The starting design is a helical minibinder of 75 residues that rests its first, second and fourth helices against a bacterial anticodon-binding domain-containing protein.

Target: MILLIRDRATKEQLDEMLKAWGVFIKLAVDIDREILVGGSQLHYECEEVLLKDGSRQKDIWGADWFPYTQEVGFESIINIRPSQNNRTMEIKSPEIRERVALITRRLLGGI

Starting design: MSREAKVALIQFLELVVASTGSMTKKETKEIVKAINESKNIDKITKKLQKFAKALEEDYLKEFKKVLKKFEKLRQ

Modelled complex:
Amino acid sequence: MILLIRDRATKEQLDEMLKAWGVFIKLAVDIDREILVGGSQLHYECEEVLLKDGSRQKDIWGADWFPYTQEVGFESIINIRPSQNNRTMEIKSPEIRERVALITRRLLGGI
Amino acid sequence: MSREAKVALIQFLELVVASTGSMTKKETKEIVKAINESKNIDKITKKLQKFAKALEEDYLKEFKKVLKKFEKLRQ
Repeated sequence: MILLIRDRATKEQLDEMLKAWGVFIKLAVDIDREILVGGSQLHYECEEVLLKDGSRQKDIWGADWFPYTQEVGFESIINIRPSQNNRTMEIKSPEIRERVALITRRLLGGI
Repeated sequence: MSREAKVALIQFLELVVASTGSMTKKETKEIVKAINESKNIDKITKKLQKFAKALEEDYLKEFKKVLKKFEKLRQ
């Protein structure tokens, strides 16, 4: 199930989002609003949910959450955006990677 | 297919969907289902490669990387 997470997720929410891939969660993270969407097999669908909820595309970054290792991945096709000087699937900016990681750990970490 | 191969082929699909706008949500869901069931993989791959021919340079470059990754993983 695709879920929008505004506050620290419950265990039940994390388990629901894990159903898509079993061992990791594809995310779209809004670094301005500090919220995220997960639980799709497609990063693109997570981004759509944020856009419909009022997020701006420039603030949305794709990521992965690996709950068993507590690691954040920064590779997603939604990160390809020449207008913001990101021309690969990896988030180029260390500052954006740090913001994405902090938000992800705050909302999904330690659960 | 392995989970890793499915992840790669889904990345391939996402690149096509994000860059072309030519695929409907229904078509996308059907392809995702077939990938999850490991069905019609050669046909799906060829279809996605056909759409990929119209991709802009940055997407095409990433597409080629994902295709190579998928071909290694599908075995």

All structures and outcomes here are computed, so they are plausible but untested by experiment.

In helix 1, binder R3, K6, V7 and I10 gather around target W21, while binder E14 reaches target K26, H43 and Y44. Helix 2 passes target Q41 and L42, and helix 4 meets the target loop from I80 to M89. Mutations are always in the binder, and each variant is compared with the working design, the best one so far.

Is the S19N+K25N variant expected to bind less well than the starting design?

Prediction: No, it binds far better. Binder K25, in helix 2, forms a salt bridge with target E48 but also sits near the positive charge of target K52. Neutral N25 gives up both interactions, while position 19 in helix 1 has no lasting contact before or after. Elsewhere, binder A18 settles against target Y44, and binder D58 against target P82. Relief of charge repulsion may contribute, though neither mutation can be credited alone. Both enter the working design.

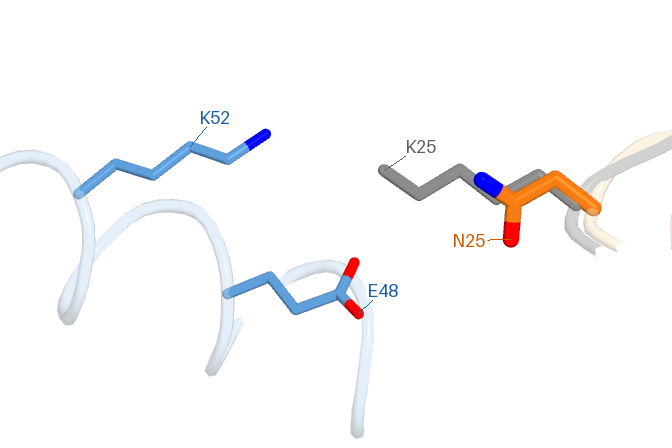
K25N beside target E48 and K52, with the old side chain gray, the new one orange and target residues blue. These views use one predicted model apiece and draw its polar contacts as dashes; the text goes by what most predictions agree on, which may be fewer bonds.

Any predicted binding penalty from N36T+Y59R?

Prediction: Yes, a large one. Binder N36 in helix 2 hydrogen-bonds to target Q41, and binder Y59 in helix 4 lies against target I80 and hydrogen-bonds to its backbone. The variant cannot be placed reliably, so its contacts are unknown. Threonine may fall short of the glutamine, or charged arginine may be a poor substitute for an aromatic ring.

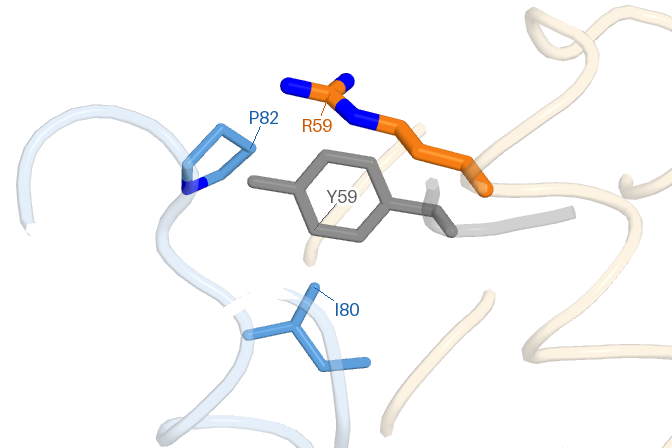
Y59R with target I80 and P82.

With T28V, would you expect a stronger or weaker binder?

Prediction: Much weaker. Binder T28 in helix 2 only grazes target L42 and Y44, and valine grazes just L42. The swap replaces a hydroxyl with a methyl group, so polarity may matter here, but such faint contacts do not explain so large a loss.

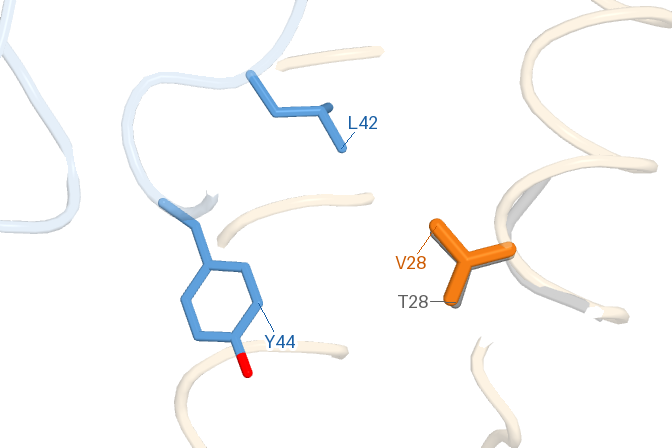
T28V with target L42 and Y44.

Is E14W modelled to bind less well than the working design?

Prediction: Yes, far less well. Binder E14 forms a salt bridge with target K26, hydrogen-bonds to the backbone of target H43 and Y44, and nestles against those two residues, L42 and I77. Tryptophan is bulkier and lacks the carboxylate behind those polar bonds, which probably explains why the variant has no dependable position on the target.

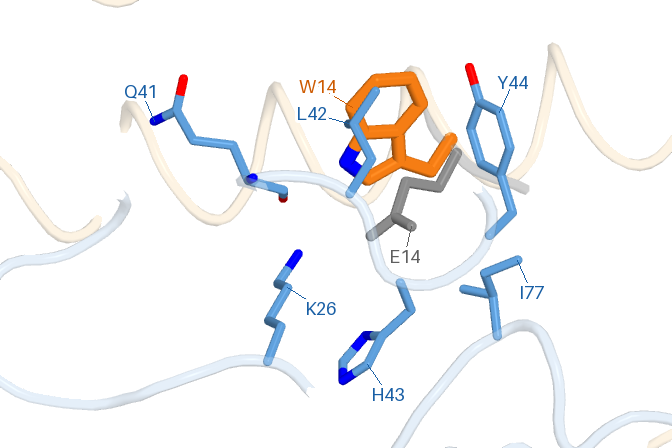
E14W among target K26, Q41, L42, H43, Y44 and I77.

Does V32T carry a computed binding penalty?

Prediction: Yes, a heavy one. Binder V32 in helix 2 presses against target L42, whereas threonine only brushes target Q41 and L42. The two side chains are similar in shape, so the likely cause is a polar hydroxyl where the leucine favors a nonpolar partner.

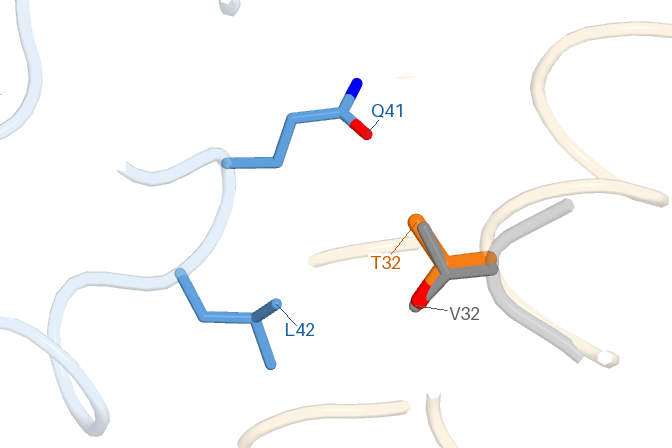
V32T with target Q41 and L42.

Would you expect E62M to strengthen or weaken binding?

Prediction: Weaken it greatly. Binder E62 in helix 4 lies against target I80, T88 and M89 and hydrogen-bonds to the backbone of M89. With methionine, no trustworthy complex emerges. Despite the hydrophobic neighbors, the site appears to need a good hydrogen-bond acceptor.

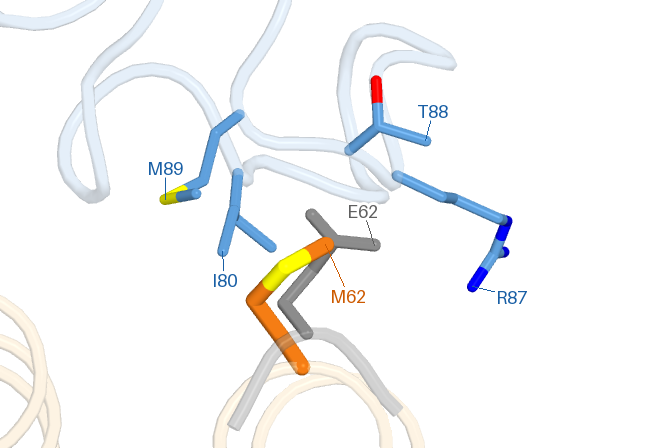
E62M with target I80, R87, T88 and M89.

Is K65M predicted to bind less well than the working design?

Prediction: Yes, by a wide margin. Binder K65 in helix 4 makes only glancing contact with target T88, yet replacing it leaves the binder's placement uncertain. The contacts do not account for this, although the lost charge might help support the binder's own structure.

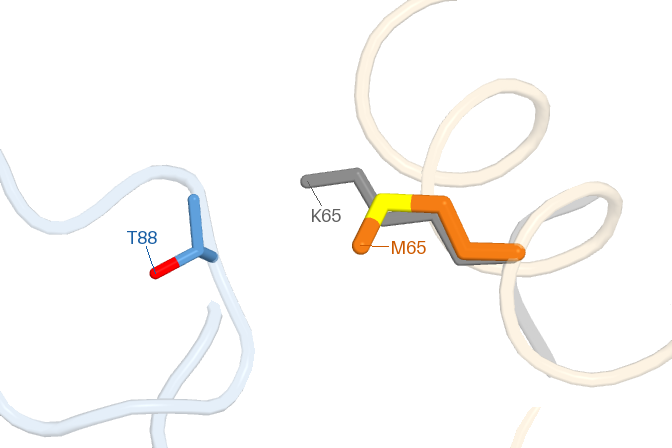
K65M with target T88.

Any modelled cost to binding from F12L?

Prediction: None; it is a gain. Neither phenylalanine nor leucine at this helix 1 position holds a contact with the target. The contacts of binder A18 with target Y44 and binder D58 with target P82 even disappear, so the interface offers no explanation. Leucine may fit better within the binder. F12L joins the working design.

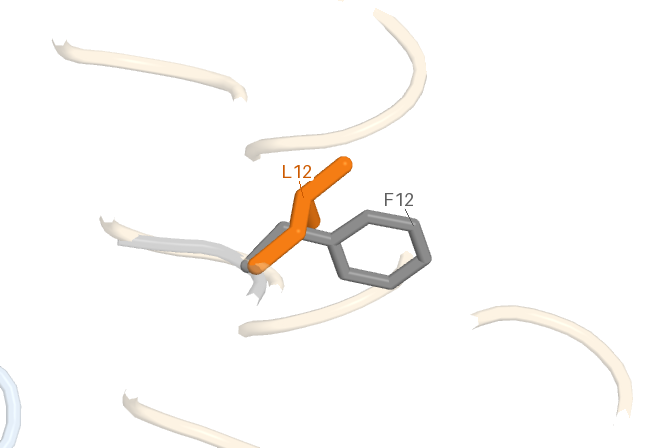
F12L, with no target residue near enough to draw.

If E27D were made, would you predict a stronger or weaker binder?

Prediction: Weaker. Position 27 in helix 2 has no persistent target contact with either residue. Farther away, binder R3 leaves target W21 and V23 to touch target F66, hydrogen-bond to T69 and form a salt bridge with target E71. The link to the mutation is unclear, but aspartate generally suits helices less well than glutamate and may unsettle this one.

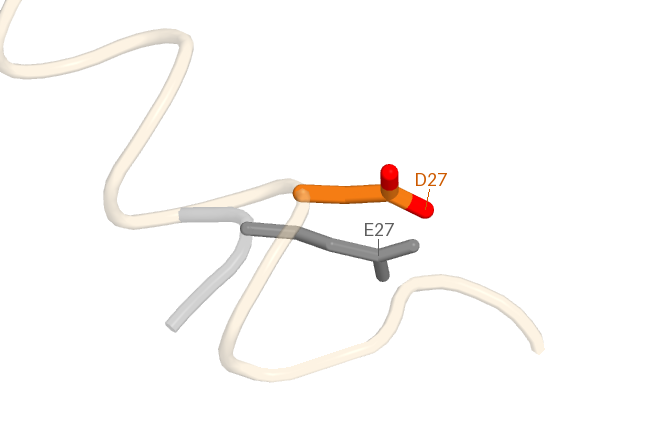
E27D, with no target residue close enough to show.

Is E71N expected to bind less well than the working design?

Prediction: No, about as well. Binder E71 in helix 4 makes no regular contact with the target, and neither does asparagine, so this charge seems dispensable. The working design keeps its glutamate.

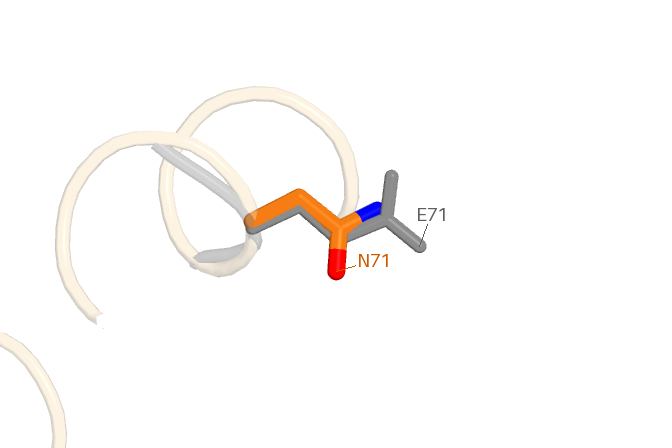
Binder E71N, with no target residue in drawing range.

Any predicted binding penalty from I10V?

Prediction: None, and no bonus either. Binder I10 rests on target W21, and the smaller valine touches both W21 and target K26. Binder R3 and V7 lose their hold on target W21, with R3 turning to target F66, T69 and E71. These gains and losses may roughly cancel. The working design keeps I10.

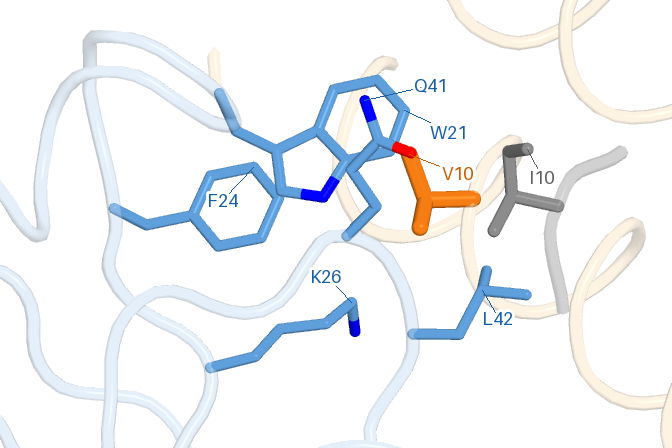
I10V with target W21, F24, K26, Q41 and L42.

Would you expect V17A to give a stronger or weaker binder?

Prediction: Stronger. Binder position 17 in helix 1 touches target Y44 as either valine or alanine. With alanine, binder A18 regains its contact with that tyrosine, and binder D58 returns to target P82. A smaller, helix-favoring side chain plausibly lets the helix sit more snugly against the ring. V17A is carried forward.

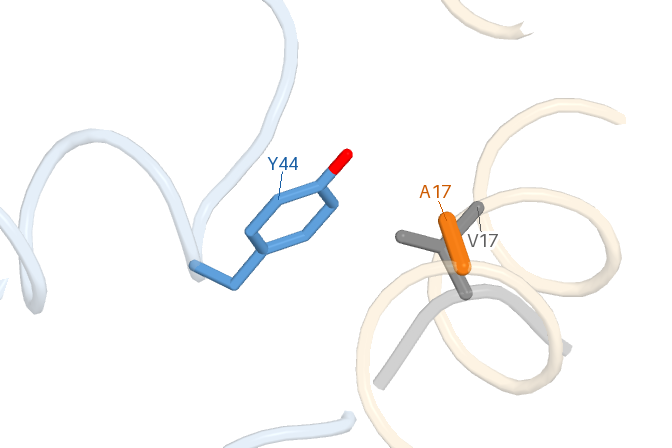
V17A with target Y44.

With A17 in place, is I10V predicted to bind less well than the working design?

Prediction: Yes, far less well. Valine touches target F24 as well as W21 and K26. Again binder R3 and V7 let go of target W21, and R3 moves to target F66, T69 and E71. These changes resemble the earlier, harmless ones, so they do not explain the difference. Perhaps the fit with A17 leaves less room for adjustment. A mutation tolerated in one sequence can be costly in its near twin.

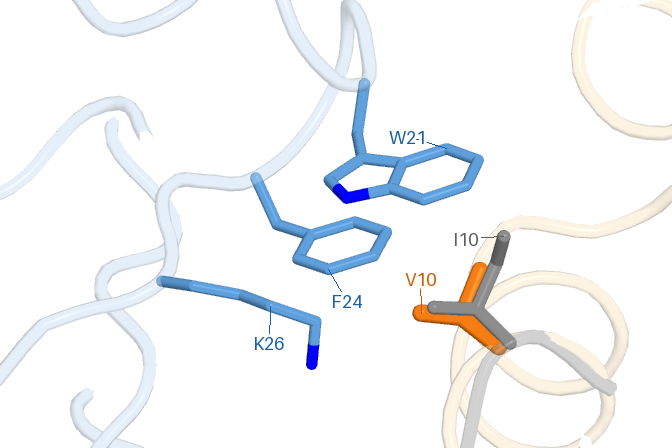
I10V with target W21, F24 and K26.

Is there a computed binding penalty for I10M+E62D?

Prediction: Yes, a severe one, and the variant finds no convincing placement. Methionine puts a flexible chain where branched isoleucine meets target W21. Aspartate keeps the charge of binder E62 but is a carbon shorter, and may miss the backbone of target M89. Either mutation, or both, could be responsible.

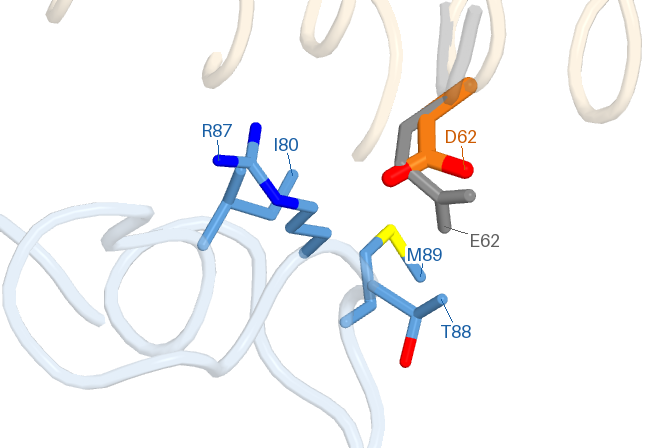
E62D with target I80, R87, T88 and M89.

With E4A+N40A, would you predict a stronger or weaker binder?

Prediction: Neither; it is comparable. Binder E4 in helix 1 and N40 in a loop have no sustained target contacts, nor do the alanines. These polar side chains seem to add little, and the pair is not adopted.

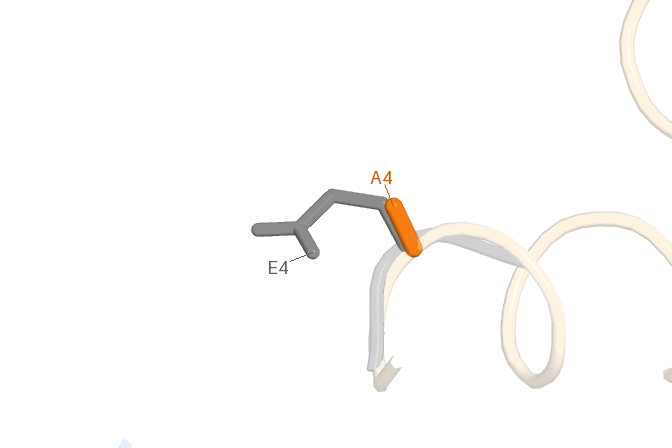
E4A, with no target residue near enough to draw.

Is T28F+E62Q modelled to bind less well than the working design?

Prediction: Yes, much less well. Binder F28 leans on target Q41 and L42, making fuller contact than threonine. Binder Q62 keeps target T88 and M89, including the backbone hydrogen bond, but loses I80. Binder R3 and K6 both leave target W21, with R3 shifting to target F66, T69 and E71. The bulky ring may displace the binder, or the lost charge may matter; the two effects cannot be separated.

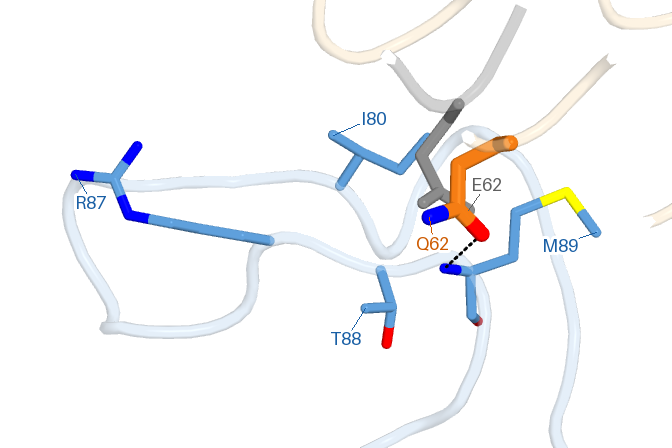
E62Q with target I80, R87, T88 and M89.

Any expected cost to binding from I10V+L15K?

Prediction: Yes, a large one. Binder I10 and L15 in helix 1 provide nonpolar contacts with target W21 and I77, respectively, and the variant has no reliable bound arrangement. Lysine beside isoleucine is plausibly unfavorable, but I10V alone is already very costly in this design, so the share due to L15K is unknown.

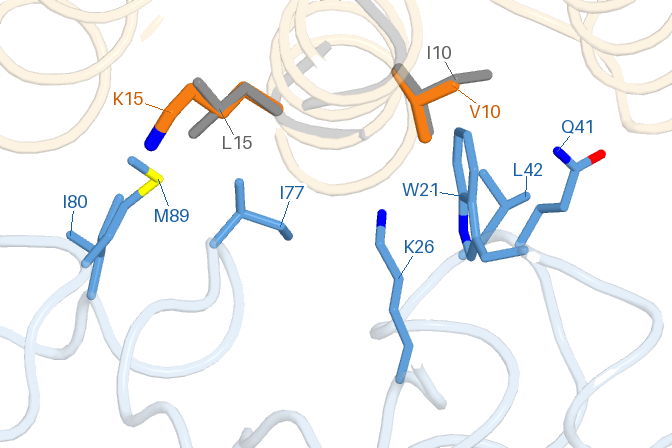
I10V+L15K with target W21, K26, Q41, L42, I77, I80 and M89.

If A18K were made, would you expect a stronger or weaker binder?

Prediction: Neither; much as before. Binder A18 in helix 1 touches target Y44. Lysine keeps that contact, reaches target I77 and adds a salt bridge with target E47. The cost of immobilizing a long side chain and stripping water from its charge may offset these additions. A18 stays.

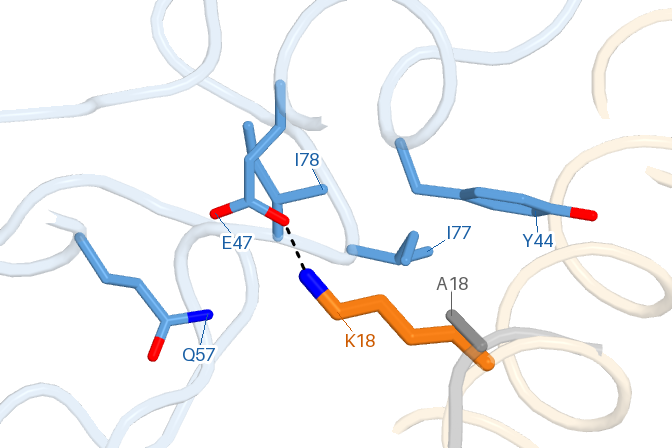
A18K with target Y44, E47, Q57, I77 and I78.

The best design overall carries F12L+V17A+S19N+K25N. It is predicted to bind far better than the start, with a confidently modelled interface.

Final design: MSREAKVALIQLLELVAANTGSMTNKETKEIVKAINESKNIDKITKKLQKFAKALEEDYLKEFKKVLKKFEKLRQ

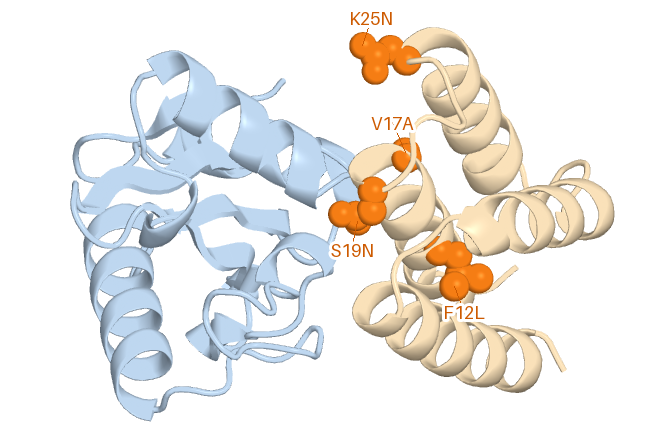
The final complex, with the target pale blue, the binder pale orange and side chains that differ from the start as orange spheres.

Against this target, the predictions favor a glutamate at binder position 14, pairing with target K26 and the backbone of H43 and Y44. Along the same helix, they favor binder R3, K6, V7 and I10 around target W21, and a small alanine at position 17 against target Y44. The final design also sets binder L15 on target I77 and hydrogen-bonds binder Q11 to target E75.

In helix 2, they favor nonpolar valine at position 32 against target L42, and in helix 4, glutamate at position 62 reaching the backbone of target M89. Binder N36 and Y59, changed only together, supply hydrogen bonds to target Q41 and I80, while binder D58 pairs with target R87. Away from direct contact, leucine is preferred at position 12, as is the asparagine pair at 19 and 25.

The predictions argue against hydrophobic replacements for binder E14 or E62, a hydroxyl at position 32, and trimming I10 once A17 is present. They also favor leaving binder E27, T28 and K65 alone, however little these seem to touch the target.